The binder, an antibody Fv, covered a surface of strands and adjoining loops on RPABC3, a subunit shared by eukaryotic RNA polymerases I, II and III.

Target sequence: MVFLLEDLFDVKDIDQDGKKFDNVSRIQALSQTYGLELTIDINTEIYPMKIFDRFSMALSTNLRKDGEPDEGVYDQSGVETFADDFEYVMHGKVFKQYRKPGETEMSVFVSFGGLLMHLRGDEQQLNKLELDTKVYLLMRKN

Starting design: VH: QVQLQQSGAELVKPGASVKISCKASGYTSKYDIMNWVKQRPGKGLEWIGQILLSKGVTNYNGKFKGKATLTADKSSSTAYMQFSSLTSEDSAVYFCARPIYRRGRIDYYWGQGTTLTVSS VL: DIQMTQTTSSLSASLGDRVSISCRASQDISKFLNWYQQKPDGTVKLLIHYASNLRSGVPSRFSGSGFGTDYSLTITNLEQEDIATYFCQQSYSYPLTFGAGTKLEIK

Predicted complex (target, then binder):
Amino acid sequence: MVFLLEDLFDVKDIDQDGKKFDNVSRIQALSQTYGLELTIDINTEIYPMKIFDRFSMALSTNLRKDGEPDEGVYDQSGVETFADDFEYVMHGKVFKQYRKPGETEMSVFVSFGGLLMHLRGDEQQLNKLELDTKVYLLMRKN
Amino acid sequence: QVQLQQSGAELVKPGASVKISCKASGYTSKYDIMNWVKQRPGKGLEWIGQILLSKGVTNYNGKFKGKATLTADKSSSTAYMQFSSLTSEDSAVYFCARPIYRRGRIDYYWGQGTTLTVSS
Amino acid sequence: DIQMTQTTSSLSASLGDRVSISCRASQDISKFLNWYQQKPDGTVKLLIHYASNLRSGVPSRFSGSGFGTDYSLTITNLEQEDIATYFCQQSYSYPLTFGAGTKLEIK
């Protein structure tokens, strides 16, 4: 079973530029394996976060544990899925990639129905997140 | 070049307080974290806690809550650990350790250690 | 808290030998395990990150492996400079925890 990305992240800041919405916070985190920088909008009404929270995060095109293809949409039909192992799940689409010519640092931007995610790091970890790819974001606190 | 320079050895009496320092140089980040680790002779290593240098936010191992207090001076990139009510159980070498987050890698750099001896 | 166990406290081997140092976690830590070397003078450095990722400047005769709860550090072609104490440390959850260490001596 293959995730496009999986790592542990530590929360480093929350609402750095001030809180703009009561039930959404913008989280800054750094990953432990690949040193990725993450900025992500989280619905903190249902998923509270604090500085130094450590969480697992995965990105996948497929939620099915049996390895069978799915249609890239969340399905509650009772088939065992990776969503059952995680506490917070969003579904969205990669809408922007950016890399300066000649450099290996890459940025990827994903929208989850208006909630934004920005990943920045080495292209070796990020290049599978291609423009228009639909992805599930899966989070669980450790 | 990343370097961590710790303050010198301390010999103190039971019941006293002591403050140990760790100065970071050679690399800066807005998310710099300093960890502190205790090593007693013949014993393993114990993680005391960590501090985010930019904001002073701390995260302690529960075993050391109330024993150790972590602080930082952001302008000098220096972290401090203060002990209160010292006992012979606090005699140890204390290390600061700093994770450095770079694209595609994470490294840990350790200070040289500070020996604390609590005389009985 | 996650307990890290290194059952071997000391280990003696000859130059050129191959040794393995074991580390067991009290729960699945998903390869979030580091190996550190502490030289006799007390200096500490990271050898292995994320169970198997060798750090820059560490000789290729060092390797790490494992998953789940069981991990090992392997050193081949032992050299005199490998005299040290080796600690594992889990980085999966707080509080961070270490094994008790394995002291390696070379005869």

All structures and changes in binding were predicted, not measured. Numbering runs sequentially along each chain. Binder residues are labelled VH or VL, and all others belong to the target. Each mutant was built on and compared with the incumbent, the best design so far.

## Mutant 1

VH R103P + VL Y92N was predicted to be binding-neutral. Proline gave up the arginine's packing against target E105, and asparagine lost the tyrosine's packing and backbone hydrogen bond with N142. VL F32 gained contact with Q32, which may have compensated. The starting design remained the incumbent.

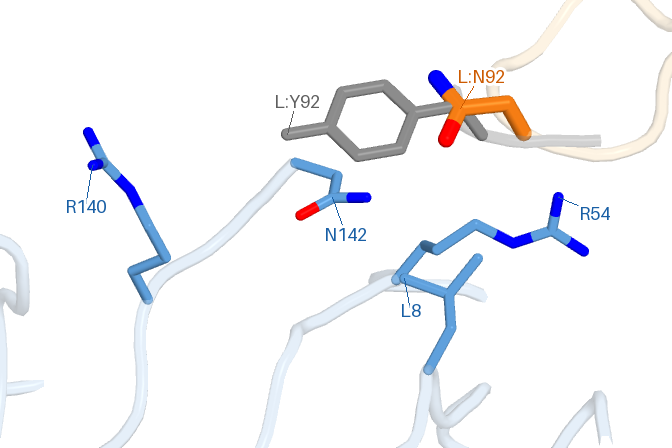
VL Y92N near target L8, R54, R140 and N142, with the old side chain gray, the new one orange and target residues blue. In every panel, a dashed line is a polar contact in that particular model; some don't hold up in repeat predictions, and the text doesn't count them.

## Mutant 2

The VH K55M + VL F32W variant was modelled as a weaker binder than the incumbent and was dropped. Methionine lay against target I51 but could not keep the lysine's salt bridge to D13. Tryptophan reached beyond L8 to D7 and T33, while VH G104 lost its backbone hydrogen bond to Y34. Added packing apparently did not repay the lost polar contacts.

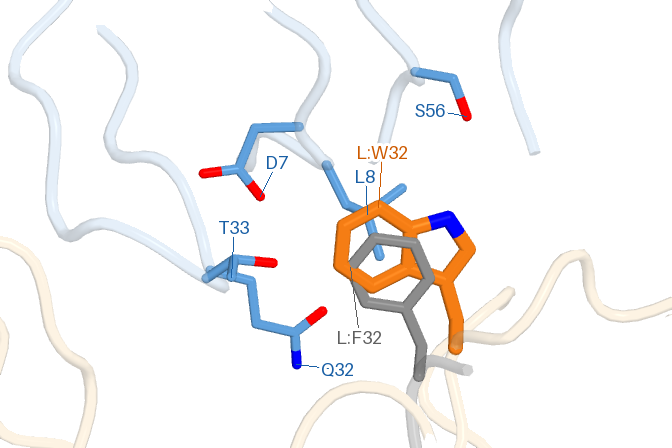
VL F32W near target D7, L8, Q32 and T33.

## Mutant 3

With VH Q50M + VH G104R in place, the binder appeared to match the incumbent in predicted binding. Methionine touched target F52 as glutamine had. Arginine kept the backbone bond to Y34, adding a salt bridge to D122 and a hydrogen bond to Q124. Such bonds compete with water, which may explain why they brought no net gain. Neither replacement was kept.

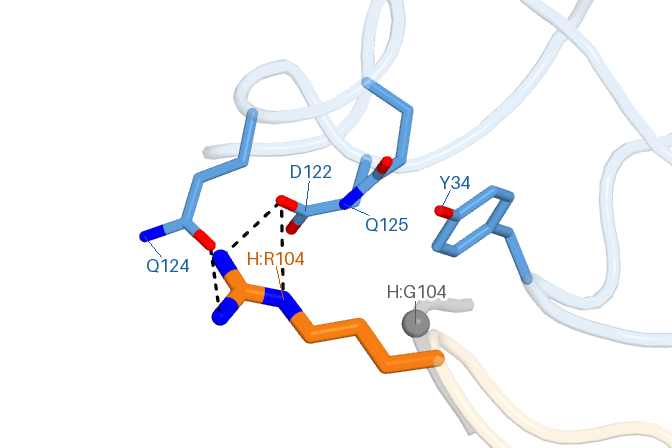
VH G104R beside target Y34, D122 and Q124.

## Mutant 4

For this binder, VL F32Y + VL Y92N was computed to be neutral, and the incumbent stayed. The new tyrosine still rested on target L8 and added hydrogen bonds to its backbone and to T33. Asparagine kept the backbone bond to N142 and traded packing there for another hydrogen bond. The effects may have been small or may have cancelled.

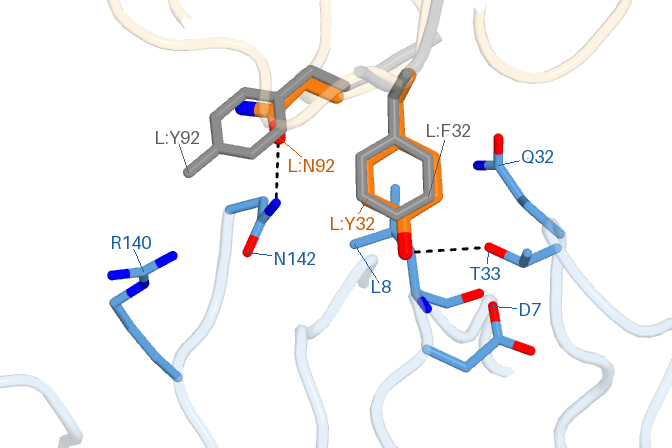
VL F32Y + VL Y92N near target L8, T33, R140 and N142.

## Mutant 5

The VH V57A + VH I106V variant was no different from the incumbent in predicted binding and was set aside. Alanine largely withdrew from target I51 and F52, whereas the new valine met Q32 as isoleucine had. Any cost of the lost hydrophobic contact was either small or offset.

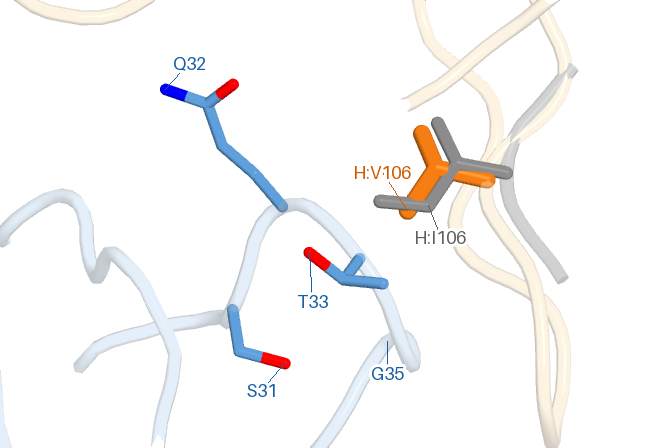
VH I106V beside target S31, Q32 and T33.

## Mutant 6

With VH I106V + VL S91I in place, the binder was predicted to outbind the incumbent, and both replacements were carried forward. The direct contacts persisted: valine packed against target Q32, and VL I91 held R54 through its backbone. Elsewhere, VH Y101 settled against Q32 and VL Y94 against F52, suggesting a better fit of neighbouring side chains. Neither replacement was tested alone.

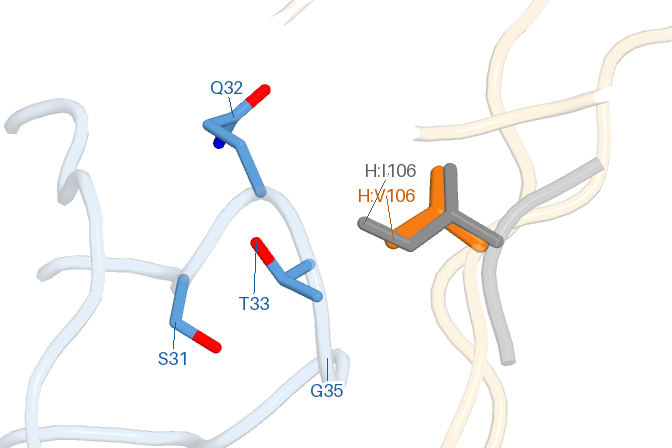
VH I106V with target Q32, T33 and G35.

## Mutant 7

VH Y31D + VL F32Y helped predicted binding, and this mutant became the incumbent. Aspartate touched only target L30, where tyrosine had also reached K12 and Q28, though its negative charge may have suited the nearby K12. VL Y32 kept the ring's packing on L8 and added a hydrogen bond to that backbone. The same bond had formed in the neutral mutant 4, so it could not take sole credit.

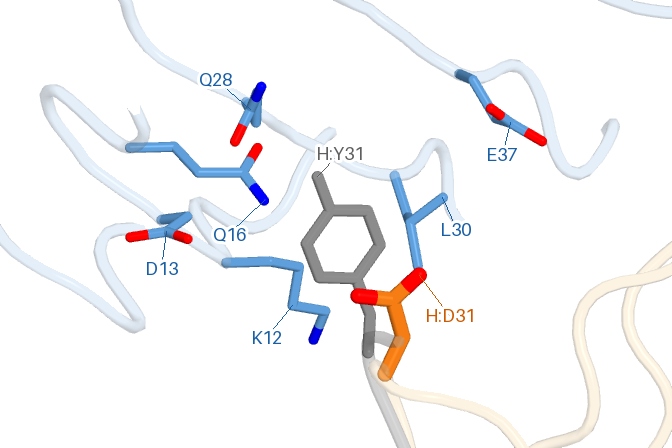
VH Y31D near target K12, Q28 and L30.

## Mutant 8

The VH I51L + VL I91E variant was computed to bind about as well as the incumbent and was not adopted. VH position 51 only grazed target F52 with either residue. Glutamate preserved the bond to R54, which used the binder's backbone and so probably depended little on the side chain.

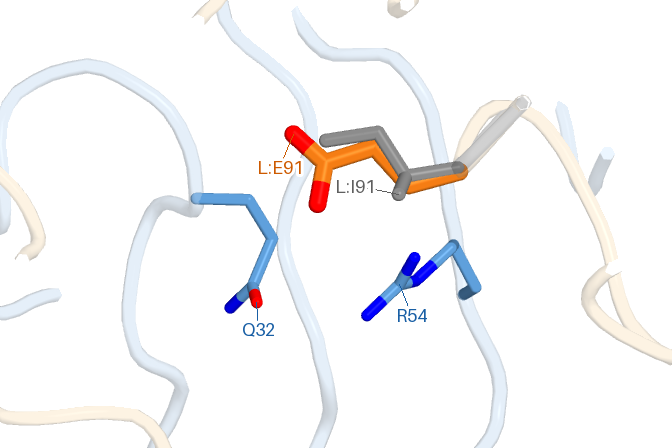
VL I91E beside target Q32 and R54.

## Mutant 9

With VH V106N + VL Y32V in place, the binder was predicted to fall far short of the incumbent. Asparagine exchanged packing on target Q32 for a hydrogen bond to its backbone. VL V32 still touched L8 but had no hydroxyl to bond with it. Hydrogen bonds from VH Y101 to Q32 and VH R103 to T104 also disappeared, suggesting a wider disturbance of CDR-H3.

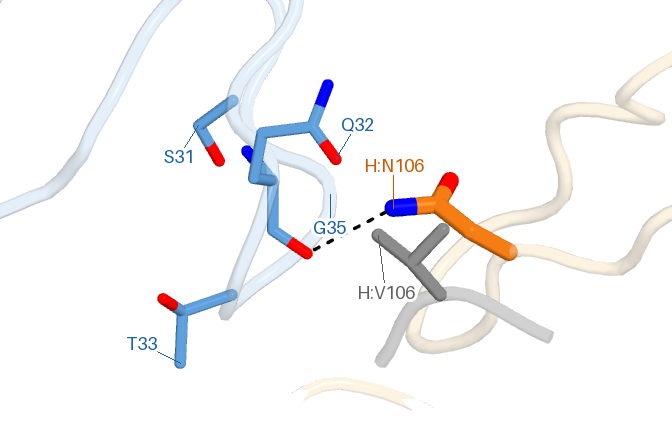
VH V106N near target S31, Q32 and T33.

## Mutant 10

VH I33V + VL S93L hindered binding in the prediction. Valine still lay against target K12 and F52, and leucine against N142, so the local contacts explained little. Farther away, VH R103 lost its salt bridge to E105 and its packing on E105 and D122, a possible indirect cost, although losing this arginine had been tolerated in mutant 1.

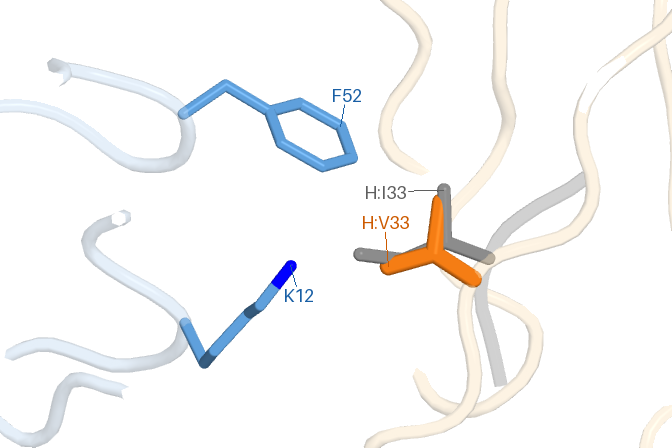
VH I33V beside target K12 and F52.

## Mutant 11

The VH V57K + VL I91L variant was a weaker predicted binder than the incumbent. Lysine kept valine's contacts with target I51 and F52, and leucine kept the backbone bond to R54. These unchanged contacts did not explain the decline, though placing a charge against a hydrophobic patch could have been costly.

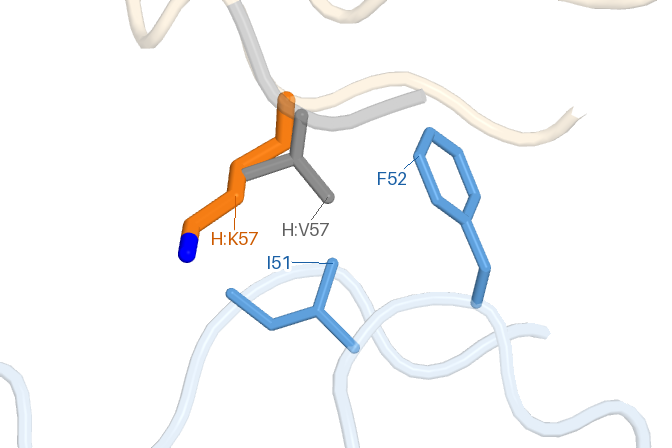
VH V57K beside target I51 and F52.

## Mutant 12

With VH V106I + VL Y32F in place, the binder underperformed the incumbent by a large computed margin. Both replacements restored starting residues, and packing on target Q32 and L8 survived. Phenylalanine could not make the hydrogen bond to the L8 backbone, and VH R105 lost its backbone pairing with Y34. Those bonds may have mattered greatly in this background, but the two replacements could not be separated.

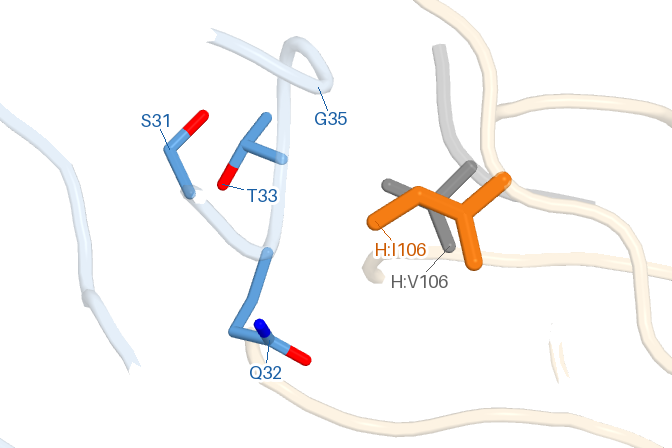
VH V106I near target S31, Q32 and T33.

## Mutant 13

For this binder, VL Y50H + VL Y94T was modelled as binding-neutral, leaving the incumbent unchanged. Histidine took over the ring contact with target T33. The shorter threonine lost hydrogen bonds to D10 and R54 and scarcely reached the latter. A new salt bridge from VH D32 to K12 may have balanced the loss.

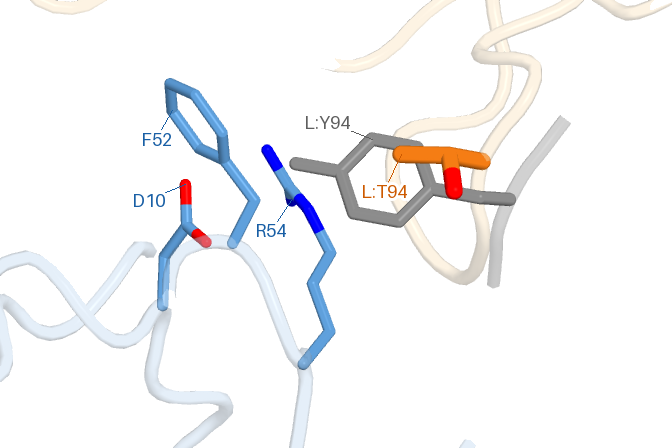
VL Y94T near target D10, F52 and R54.

## Mutant 14

The VH K55H + VH G104V variant was predicted to be a far weaker binder than the incumbent. Histidine, shorter and mostly uncharged, lost the salt bridge to target D13 and packing on I51. Valine touched D122, but the backbone bonds from VH positions 104 and 105 to Y34 both vanished. Since arginine had preserved pairing in mutant 3, valine's branching near the backbone seemed a likelier obstacle than size.

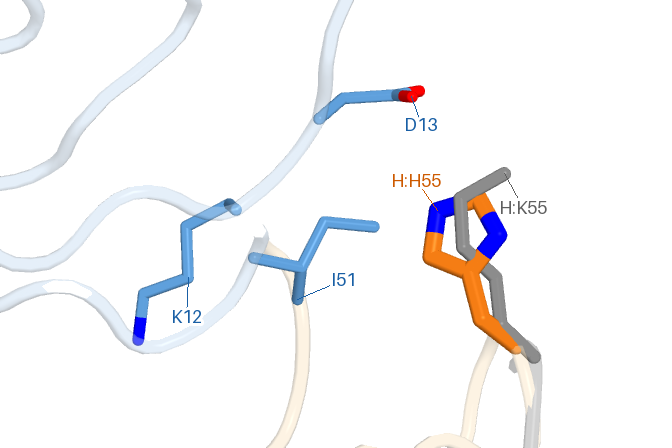
VH K55H beside target K12, D13 and I51.

## Mutant 15

With VH I33L + VH T58I in place, the binder was expected to match the incumbent, which was retained. Leucine kept target F52 but left K12, and VH position 58 stayed at the fringe of F52. VH D31 formed a salt bridge with K12 and VH K30 engaged L30 and G35, perhaps offsetting lost hydrogen bonds from VH Y101 to Q32 and VH G104 to Y34.

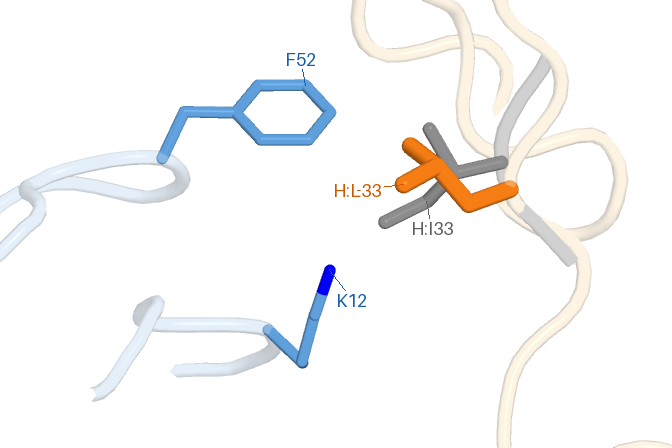
VH I33L near target K12 and F52.

## Mutant 16

VL Y32L + VL S93N was computed to hinder binding. Leucine packed against target L8 and Q32 without the tyrosine's hydrogen bond, and asparagine hardly reached N142, where serine had packed. The decline was consistent with a need for more than hydrophobic contact at VL position 32, although either replacement could have contributed.

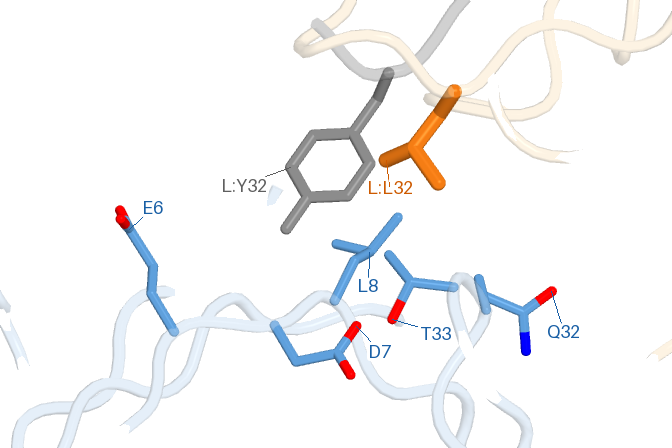
VL Y32L near target L8, Q32 and T33.

## Final design

The best design was mutant 7, carrying VH Y31D + VH I106V + VL F32Y + VL S91I. It was predicted to bind far better than the start, with a confidently modelled interface.

Final sequence: VH: QVQLQQSGAELVKPGASVKISCKASGYTSKDDIMNWVKQRPGKGLEWIGQILLSKGVTNYNGKFKGKATLTADKSSSTAYMQFSSLTSEDSAVYFCARPIYRRGRVDYYWGQGTTLTVSS VL: DIQMTQTTSSLSASLGDRVSISCRASQDISKYLNWYQQKPDGTVKLLIHYASNLRSGVPSRFSGSGFGTDYSLTITNLEQEDIATYFCQQIYSYPLTFGAGTKLEIK

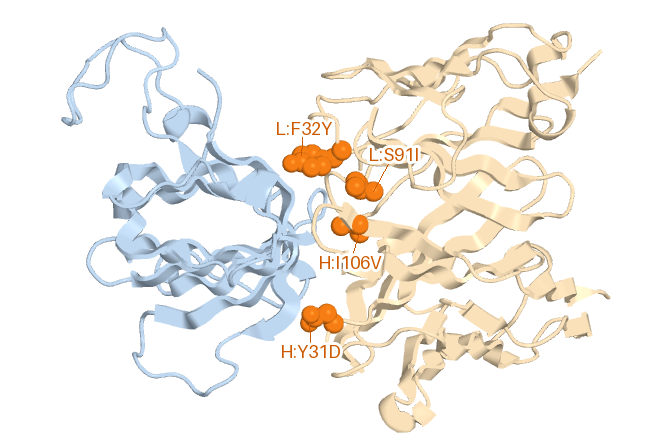
The whole final complex, with the target pale blue, the binder pale orange and side chains that differ from the start as orange spheres.

Because replacements came in pairs, preferences at single positions remained inferences. The predictions favored tyrosine at VL 32, packing on target L8 and bonding to its backbone, together with a compact valine at VH 106 against Q32. Aspartate at VH 31 and isoleucine at VL 91 accompanied these gains, though glutamate also appeared acceptable at the latter. Lysine at VH 55 supplied the salt bridge to D13, and the backbone of VH 104 and 105 paired with Y34. Uncharged side chains, including the hydrophobic VH I33, VH L52 and VH V57, surrounded target F52.

The predictions disfavored mutants that removed the VL Y32 hydroxyl or the VH K55 charge, put valine at VH 104, or placed lysine against target I51 and F52. Extra bulk or extra bonds did not reliably help. The favored binder combined close hydrophobic packing with the D13 salt bridge and hydrogen bonds to the target's backbone.